# Substitutions in a minibinder against glycine cleavage system H protein

The binder covers a patch of the glycine cleavage system H protein from Metamycoplasmataceae where strands present a tryptophan, a tyrosine, a glutamate and an isoleucine. Loops add serines and a lysine, and a helical stretch contributes a proline between charged residues. The structures and binding outcomes described here are all computed predictions, and none comes from an experiment.

Target sequence: MKKFANYLIVEKENNDYIVSMSPELQDDIGSVWYLKLHEEKSDVSAGEVIIDLEASKTIASIKVPLSGKIIEWNKEAVETPKDLSSASRDKNWLVKMTNVDPKEFENLEDY

Starting binder, 89 residues: SRERRRVKELIEAIKEYKLEGDASGAIEFFEGEDREILEEAVKKVRKKGMDKKRVKNLLEVAEDEKDILSLADLRRMFLTMVVVMAEDN

In silico complex, binder last:
């Protein structure tokens, strides 16, 4: 089950939630050449900026689509930013979250 | 075409900036206010130290897209990168 929010794809994986780039976002911003992870953040509210991107068409700020706790960041993308422009989910993922209210997830638009 | 050649020339000037810290070649592609902004940003980056990885990654995008990027697009990308590097804390 894929959900769509803030131009991001959200997927439930066991009790965790994976937030990834969407094709729509990738098309809007172009090829990513730099990202900054706001790793100091852990407990977040929906709408908080968690990642800044620099890409060939524009710069963008990623706003987290759900309230919860960030437990993993795609640090490999910091070393290889073009991974975020990939169609492959194992490369274009952004964060893994826990402590998400399942009702908030279910209320997101279907993708 | 002349624009394709100019794009390649700017890519080479950005490579020189990355390797030697010399932005003079790249600055020649800018005029007016944009040039003044770039010159000031380059000075700030020199004081702070260049993020060479960021420049390398921009160059990879530019090389991959050199046949479709306009010269204006590449100028905007470079100016944006240097300004953001100058303003990073």
């Amino acid at each position: 089950m894929k959900k769509f929010a803030n131009y991001l794809i959200v997927e439930k994986e066991n009790n965790d939630y994976i937030v990834s780039m969407s094709p729509e976002l990738q098309d809007d911003i172009g090829s990513v050449w730099y990202l900054k992870l706001h790793e100091e953040k852990s407990d977040v509210s929906a709408g908080e900026v968690i990642i800044d991107l620099e890409a060939s068409k524009t710069i963008a700020s990623i706003k987290v689509p759900l309230s919860g706790k960030i437990i993993e960041w795609n640090k490999e993308a910091v070393e290889t930013p073009k991974d975020l422009s990939s169609a492959s989910r194992d490369k274009n993922w952004l964060v893994k979250m826990t402590n998400v209210d399942p009702k908030e997830f279910e209320n997101l638009e279907d993708y | 075409s002349r624009e394709r050649r100019r794009v390649k020339e700017l890519i080479e000037a950005i490579k020189e900036y990355k390797l030697e810290g010399d932005a003079s070649g790249a600055i020649e592609f800018f005029e007016g206010e944009d040039r003044e902004i770039l010159e000031e940003a380059v000075k700030k980056v020199r004081k702070k130290g260049m993020d060479k990885k960021r420049v390398k990654n921009l160059l990879e995008v530019a090389e991959d897209e050199k046949d479709i990027l306009s010269l204006a697009d590449l100028r905007r990308m470079f100016l944006t990168m240097v300004v953001v590097m100058a303003e990073d804390n």

The binder meets this surface with its fourth and fifth helices. On helix 4, K53 forms a salt bridge with target E79 and a hydrogen bond to its backbone, while R54 engages target Y34 and E54. Binder N57, L58 and V61 lie against target W33, and binder E65 hydrogen-bonds to target S31. On helix 5, R76 and M77 meet target S56, and M81 touches target W33.

Each variant is built on the current lead, the best design so far, and compared with it. Substitutions always refer to the binder.

## R54Y/N57D/R76K

This variant comes out far behind the starting design in the prediction. Originally, binder R54 hydrogen-bonds to target Y34 and pairs with target E54, while binder N57 and R76 bond to the target backbone at W33 and S56, respectively. The variant cannot be placed reliably on the target, so its contacts are unknown. Disruption of those polar interactions is a plausible cause, but no single substitution can be blamed.

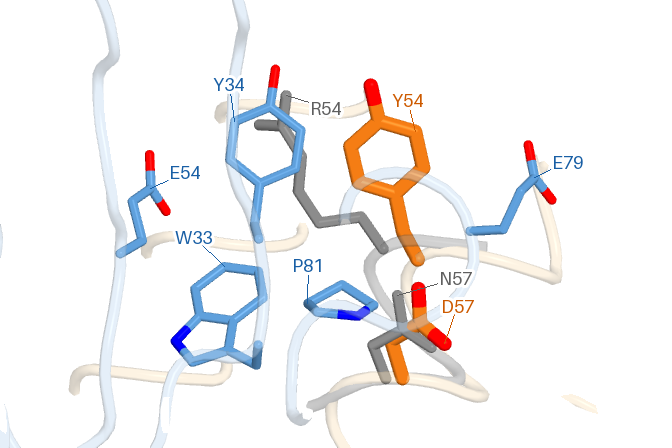
N57D and R54Y are shown near target W33, Y34, E54, E79 and P81, with old side chains gray, new ones orange and target residues blue. Here and below, any dashes link polar atoms that lie close in one sampled model; the text follows the consensus of the predictions, so the two can differ.

## D51F/K53R/R54L

Predicted affinity is much higher, and this variant becomes the current lead. Binder R53 keeps the salt bridge to target E79, while the hydrogen bond to that residue's backbone passes to binder N57, which leaves target W33. Binder L54 gives up arginine's polar interactions but still rests against target Y34, a reasonable partner for a hydrophobic side chain. In the binder's loop, F51 makes no lasting target contact.

Elsewhere, binder E65 gains a hydrogen bond to target S56, and binder T80 reaches target W33. The gain belongs to the whole rearrangement, as no substitution is isolated here.

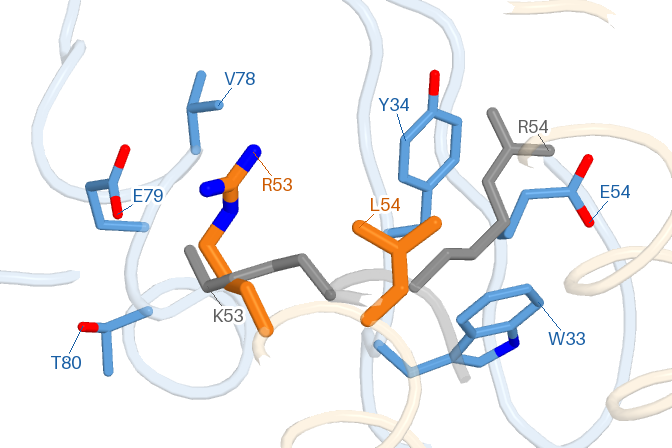
K53R and R54L are shown with target W33, Y34, E54 and E79.

## L54R

Restoring arginine alone is far inferior by the score. Binder L54 sits against target Y34, whereas R54 only grazes the ring and does not recover its salt bridge. In this setting, arginine seems to sacrifice a useful nonpolar contact without finding a partner for its charge.

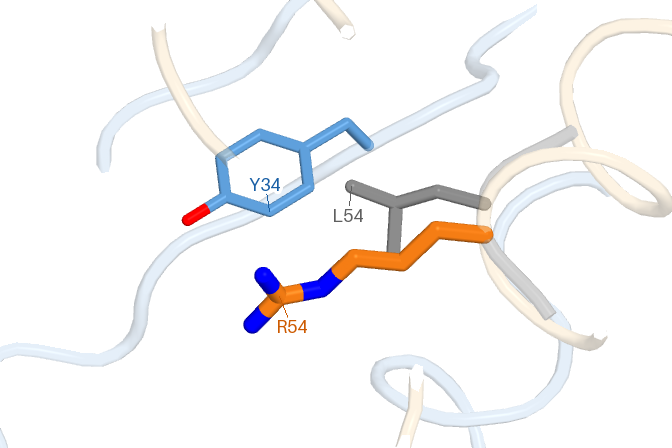
L54R is shown beside target Y34.

## R53L/L54R/T80I

The prediction puts this variant far behind the current lead. Binder L53 still touches target E79 but has no charge to pair with it, and binder R54 again only skims target Y34. On helix 5, I80 contacts target W33 as threonine does. Since L54R is costly by itself, the effects of the other substitutions remain unclear.

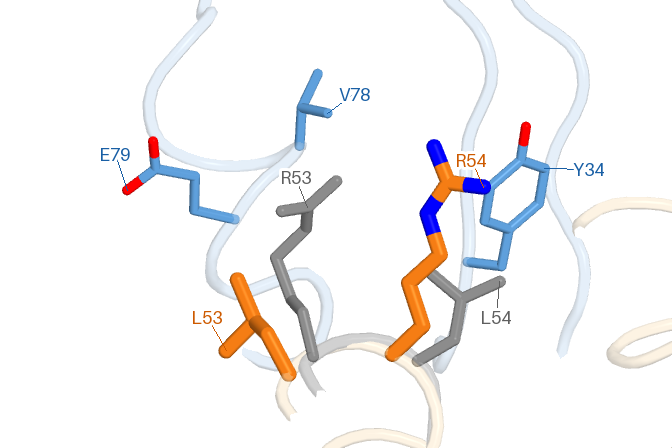
R53L and L54R are shown with target Y34, V78 and E79.

## I37K/L58F/D73E

Predicted affinity is lower for this combination. Binder F58 takes over leucine's contact with target W33, K37 has no stable target contact, and E73 loses aspartate's faint touch on target S56 and K57. Binder L54 gains contact with target W33 as binder M77 loses it, and binder D88 gains a hydrogen bond to target Y34. These mixed changes do not clearly explain the decline.

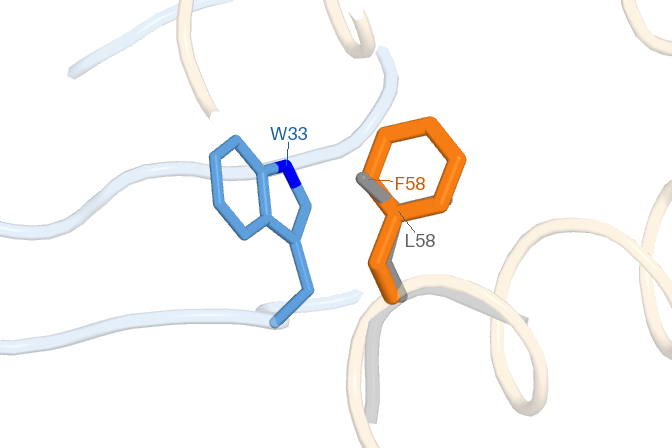
L58F is shown beside target W33.

## K18Y/K52Y/R53K

By the score, this variant is inferior to the current lead. Neither new tyrosine settles against the target, and binder K53 preserves the salt bridge with target E79. Binder N57, however, loses its hydrogen bond to the backbone of that glutamate. This loss may contribute, though effects of the tyrosines on the binder itself cannot be excluded.

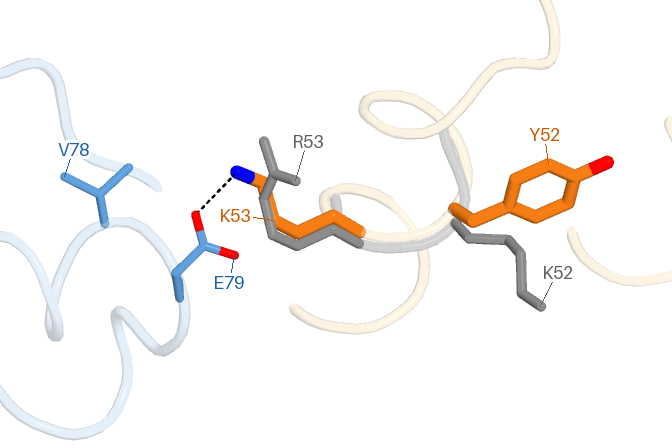
R53K and K52Y are shown with target V78 and E79.

## L54R/L58F/V84M

This combination comes out ahead in the prediction and is carried forward as the current lead. Binder R54 now lies against target Y34 and forms the salt bridge with target E54. Binder F58 offers an aromatic ring to target W33, and position 84 on helix 5 shifts its contact from target Y34 to target E54. Binder N57 returns to target W33 and releases the backbone of target E79, while binder T80 leaves the tryptophan.

L54R alone lowers predicted affinity sharply, so its surroundings matter. One inference is that F58, M84 or both help seat the arginine where its charge finds a partner.

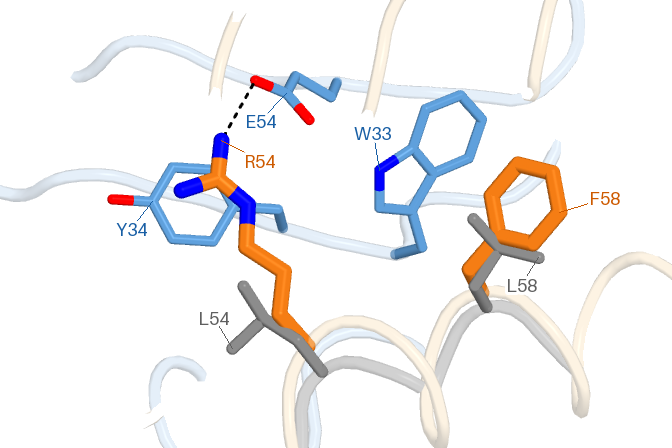
L54R and L58F are shown with target W33, Y34 and E54.

## F51D

Returning this loop position to aspartate gives higher predicted affinity, making the variant the current lead. Binder F51 has no persistent target contact, and D51 only brushes target Y34, so the contacts explain little. A charged side chain may simply suit this loop better than a hydrophobic ring with no partner on the target.

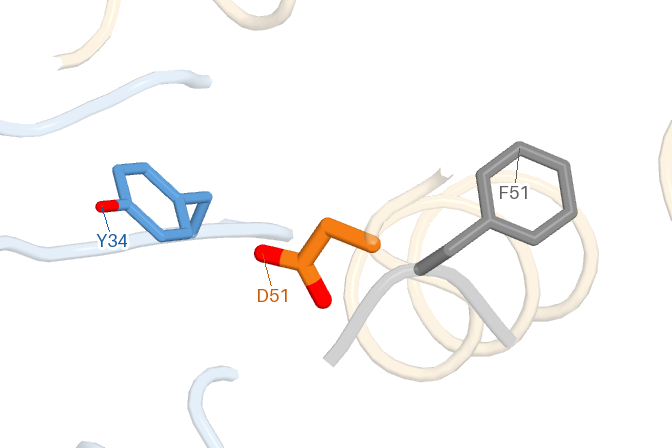
F51D is shown with target Y34.

## R54M/V61A/D64S

The variant falls far behind in the prediction. Binder M54 touches target W33 and Y34 but cannot form the salt bridge with target E54, and the current lead's hydrogen bond from binder D88 to target Y34 disappears. The smaller binder A61 still meets target S31 and W33.

New hydrogen bonds link binder S64 to target S31, and binder E65 and R76 to the target backbone at S31 and K57. They apparently do not make up for what is lost, a reminder that added hydrogen bonds need not improve a design.

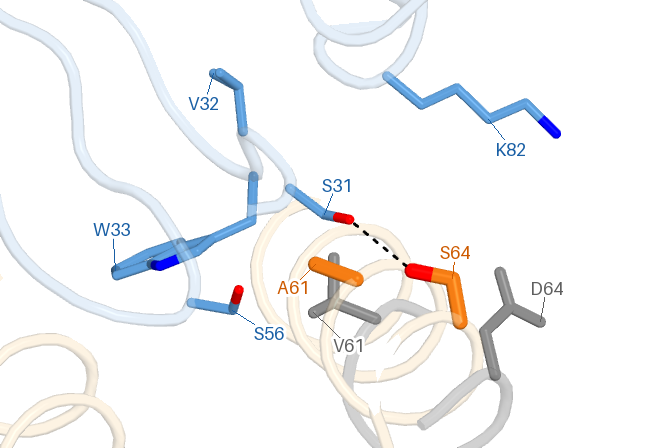
V61A and D64S are shown with target S31, V32, W33, S56 and K82.

## R53N/R54L/M81W

Predicted affinity is much lower after these substitutions. Binder N53 trades the salt bridge with target E79 for a backbone hydrogen bond, and binder L54 contacts target W33 and Y34 without pairing with target E54. Binder W81 keeps methionine's contact with target W33, which binder T80 and M84 now join and N57 leaves. Binder D88 also loses its bond to target Y34. The missing charge pairs are a likely cause, although the bulky tryptophan may contribute.

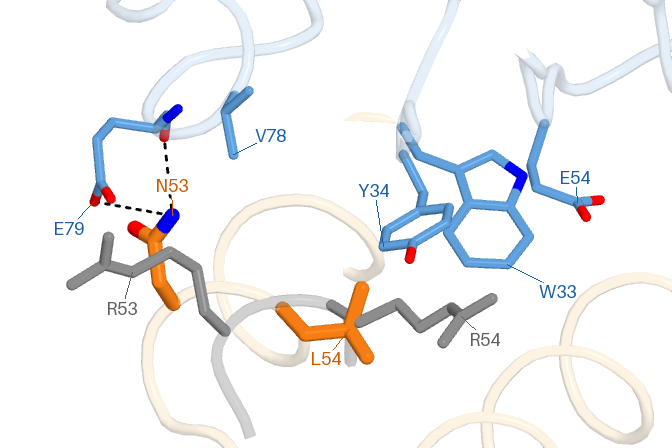
R54L and R53N are shown with target W33, Y34, E54, V78 and E79.

## A23P/R53K/D64E

This variant is about level with the current lead in the prediction and is not carried forward. Binder K53 maintains the salt bridge to target E79, suggesting that either positive side chain can serve in this setting. Binder P23 makes no stable target contact. Binder E64 adds a salt bridge with target K82, with no evident net benefit to the combination.

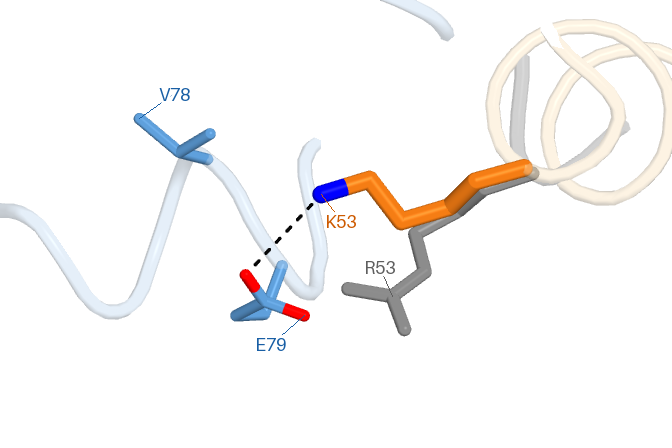
R53K is shown with target V78 and E79.

## K15E/M50I/F58V

The result is far inferior by the score. Binder positions 15 and 50 have no lasting target contact before or after, which draws attention to position 58. Valine there still touches target W33, but binder V61 loses that ring and binder D88 loses its bond to target Y34. New contacts with target W33, from binder T80 and through a backbone hydrogen bond from binder N57, appear insufficient to compensate.

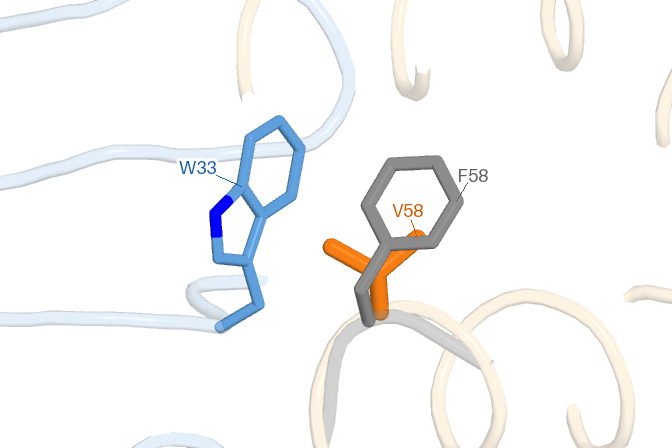
F58V is shown beside target W33.

## R53Y/R54N/E65T

These substitutions leave the design far behind in the prediction. They remove the binder arginines that pair with target E79 and E54, along with the glutamate that hydrogen-bonds to target S31. No dependable bound arrangement emerges, so the new contacts cannot be described. Lost charge complementarity is a reasonable but unproven explanation.

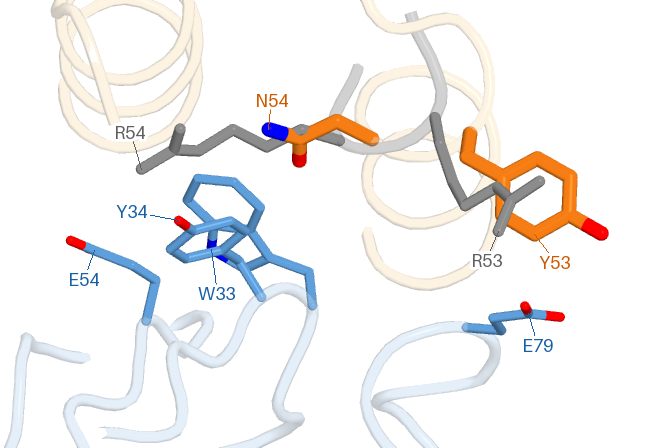
R54N and R53Y are shown with target W33, Y34, E54 and E79.

## F58W/E65L/M84Y

Predicted affinity is essentially unchanged, and the current lead stays. Binder W58 keeps an aromatic ring against target W33, and binder Y84 touches target I59 as well as E54. Binder L65 gives up the hydrogen bond to target S31 and only grazes target S56, while binder D64 gains a salt bridge with target K82. Larger aromatics seem tolerated at 58 and 84, though gains and losses could be cancelling.

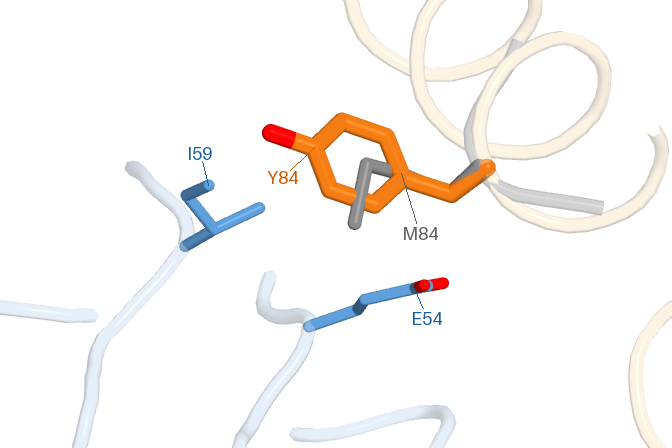
M84Y is shown with target E54 and I59.

## R53Y/V61I/M77W

By the score, this variant is far inferior to the current lead. Binder Y53 loses the salt bridge to target E79 and finds no stable replacement. Binder I61 retains contact with target S31 and W33, and binder W77 keeps target W33 and S56 while adding a hydrogen bond to the serine's backbone. The lost charge pair is the most visible explanation, but crowding by the larger side chains is also possible.

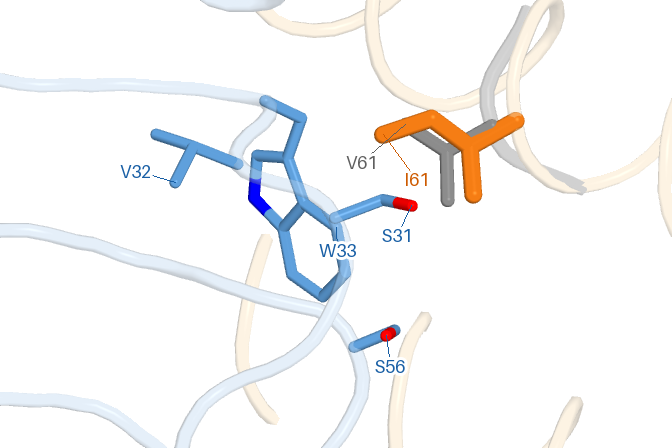
V61I is shown with target S31, V32, W33 and S56.

## F58V

On its own, this substitution gives much lower predicted affinity. Binder V58 still reaches target W33, and binder N57 gains a bond to its backbone, yet binder V61 again loses the ring and binder D88 its bond to target Y34. F58V is therefore sufficient for a large drop like that of K15E/M50I/F58V. The short, branched valine probably fills the space poorly, altering how neighbouring residues sit.

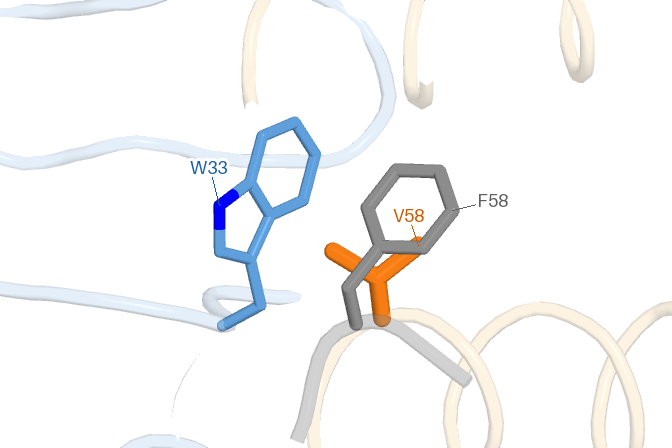
F58V is shown with target W33.

## D51S/R54L/R76L

This variant comes out far behind in the prediction. Binder S51 loses a faint contact with target Y34, binder L54 lies against target W33 and Y34 without a salt bridge, and binder L76 cannot supply arginine's hydrogen bond to the backbone of target S56.

Binder N57 and M77 leave target W33, and binder D88 releases target Y34. New links from binder N57, D64 and M84 to target E79, K82 and W33, respectively, seem not to offset these losses. The cost cannot be assigned to one substitution.

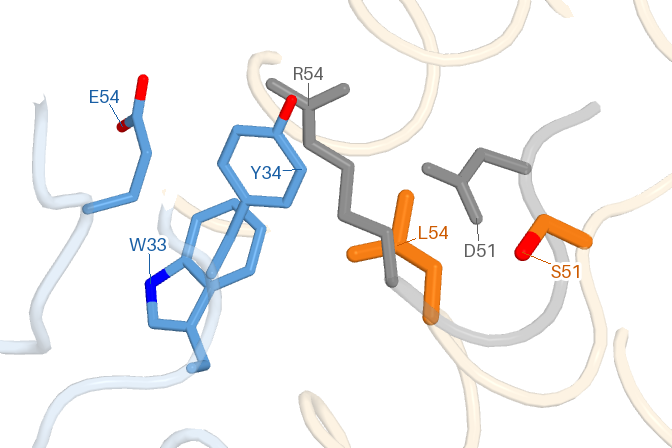
R54L and D51S are shown with target W33, Y34 and E54.

## The resulting design: K53R/L58F/V84M

The best design overall is the one reached with F51D, and its predicted affinity is much higher than that of the start. Positions 51 and 54 have returned to their original residues, leaving K53R/L58F/V84M as the net change. Its interface is modelled with confidence.

Final sequence: SRERRRVKELIEAIKEYKLEGDASGAIEFFEGEDREILEEAVKKVRKKGMDKRRVKNFLEVAEDEKDILSLADLRRMFLTMVVMMAEDN

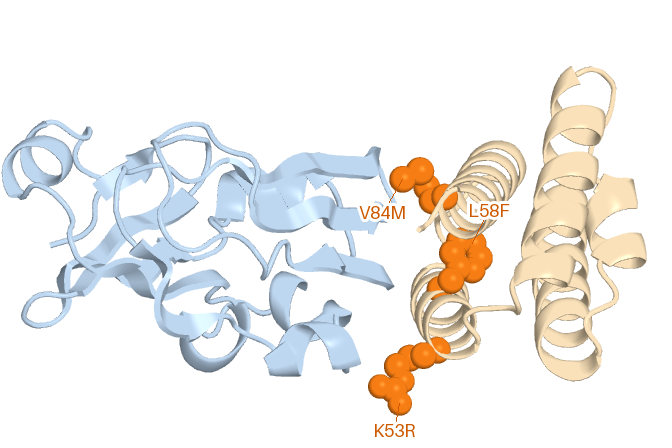
The final complex shows the target in pale blue and the binder in pale orange, with the K53R/L58F/V84M side chains as orange spheres.

## What this target wants from a binder

The predictions favor a largely hydrophobic cluster around target W33, formed by binder F58, V61, M77 and M81 with N57 alongside. Position 58 has the clearest evidence: phenylalanine is strongly preferred to valine, and tryptophan appears tolerated.

They also favor positive side chains facing the target's glutamates: arginine, or in some settings lysine, at binder 53 for target E79, and arginine at binder 54 for target E54 and Y34. The latter choice depends on context. Leucine is preferred where arginine fails to form its salt bridge, whereas arginine does well alongside binder F58 and M84. Hydrogen bonds from binder E65, R76 and D88 to target S31, the S56 backbone and Y34 complete the interface, though their individual worth is untested.

In this arrangement, the predictions argue against valine at binder 58, phenylalanine in place of aspartate at 51, and combinations that remove the charge at 53 or 54, even when new contacts appear elsewhere.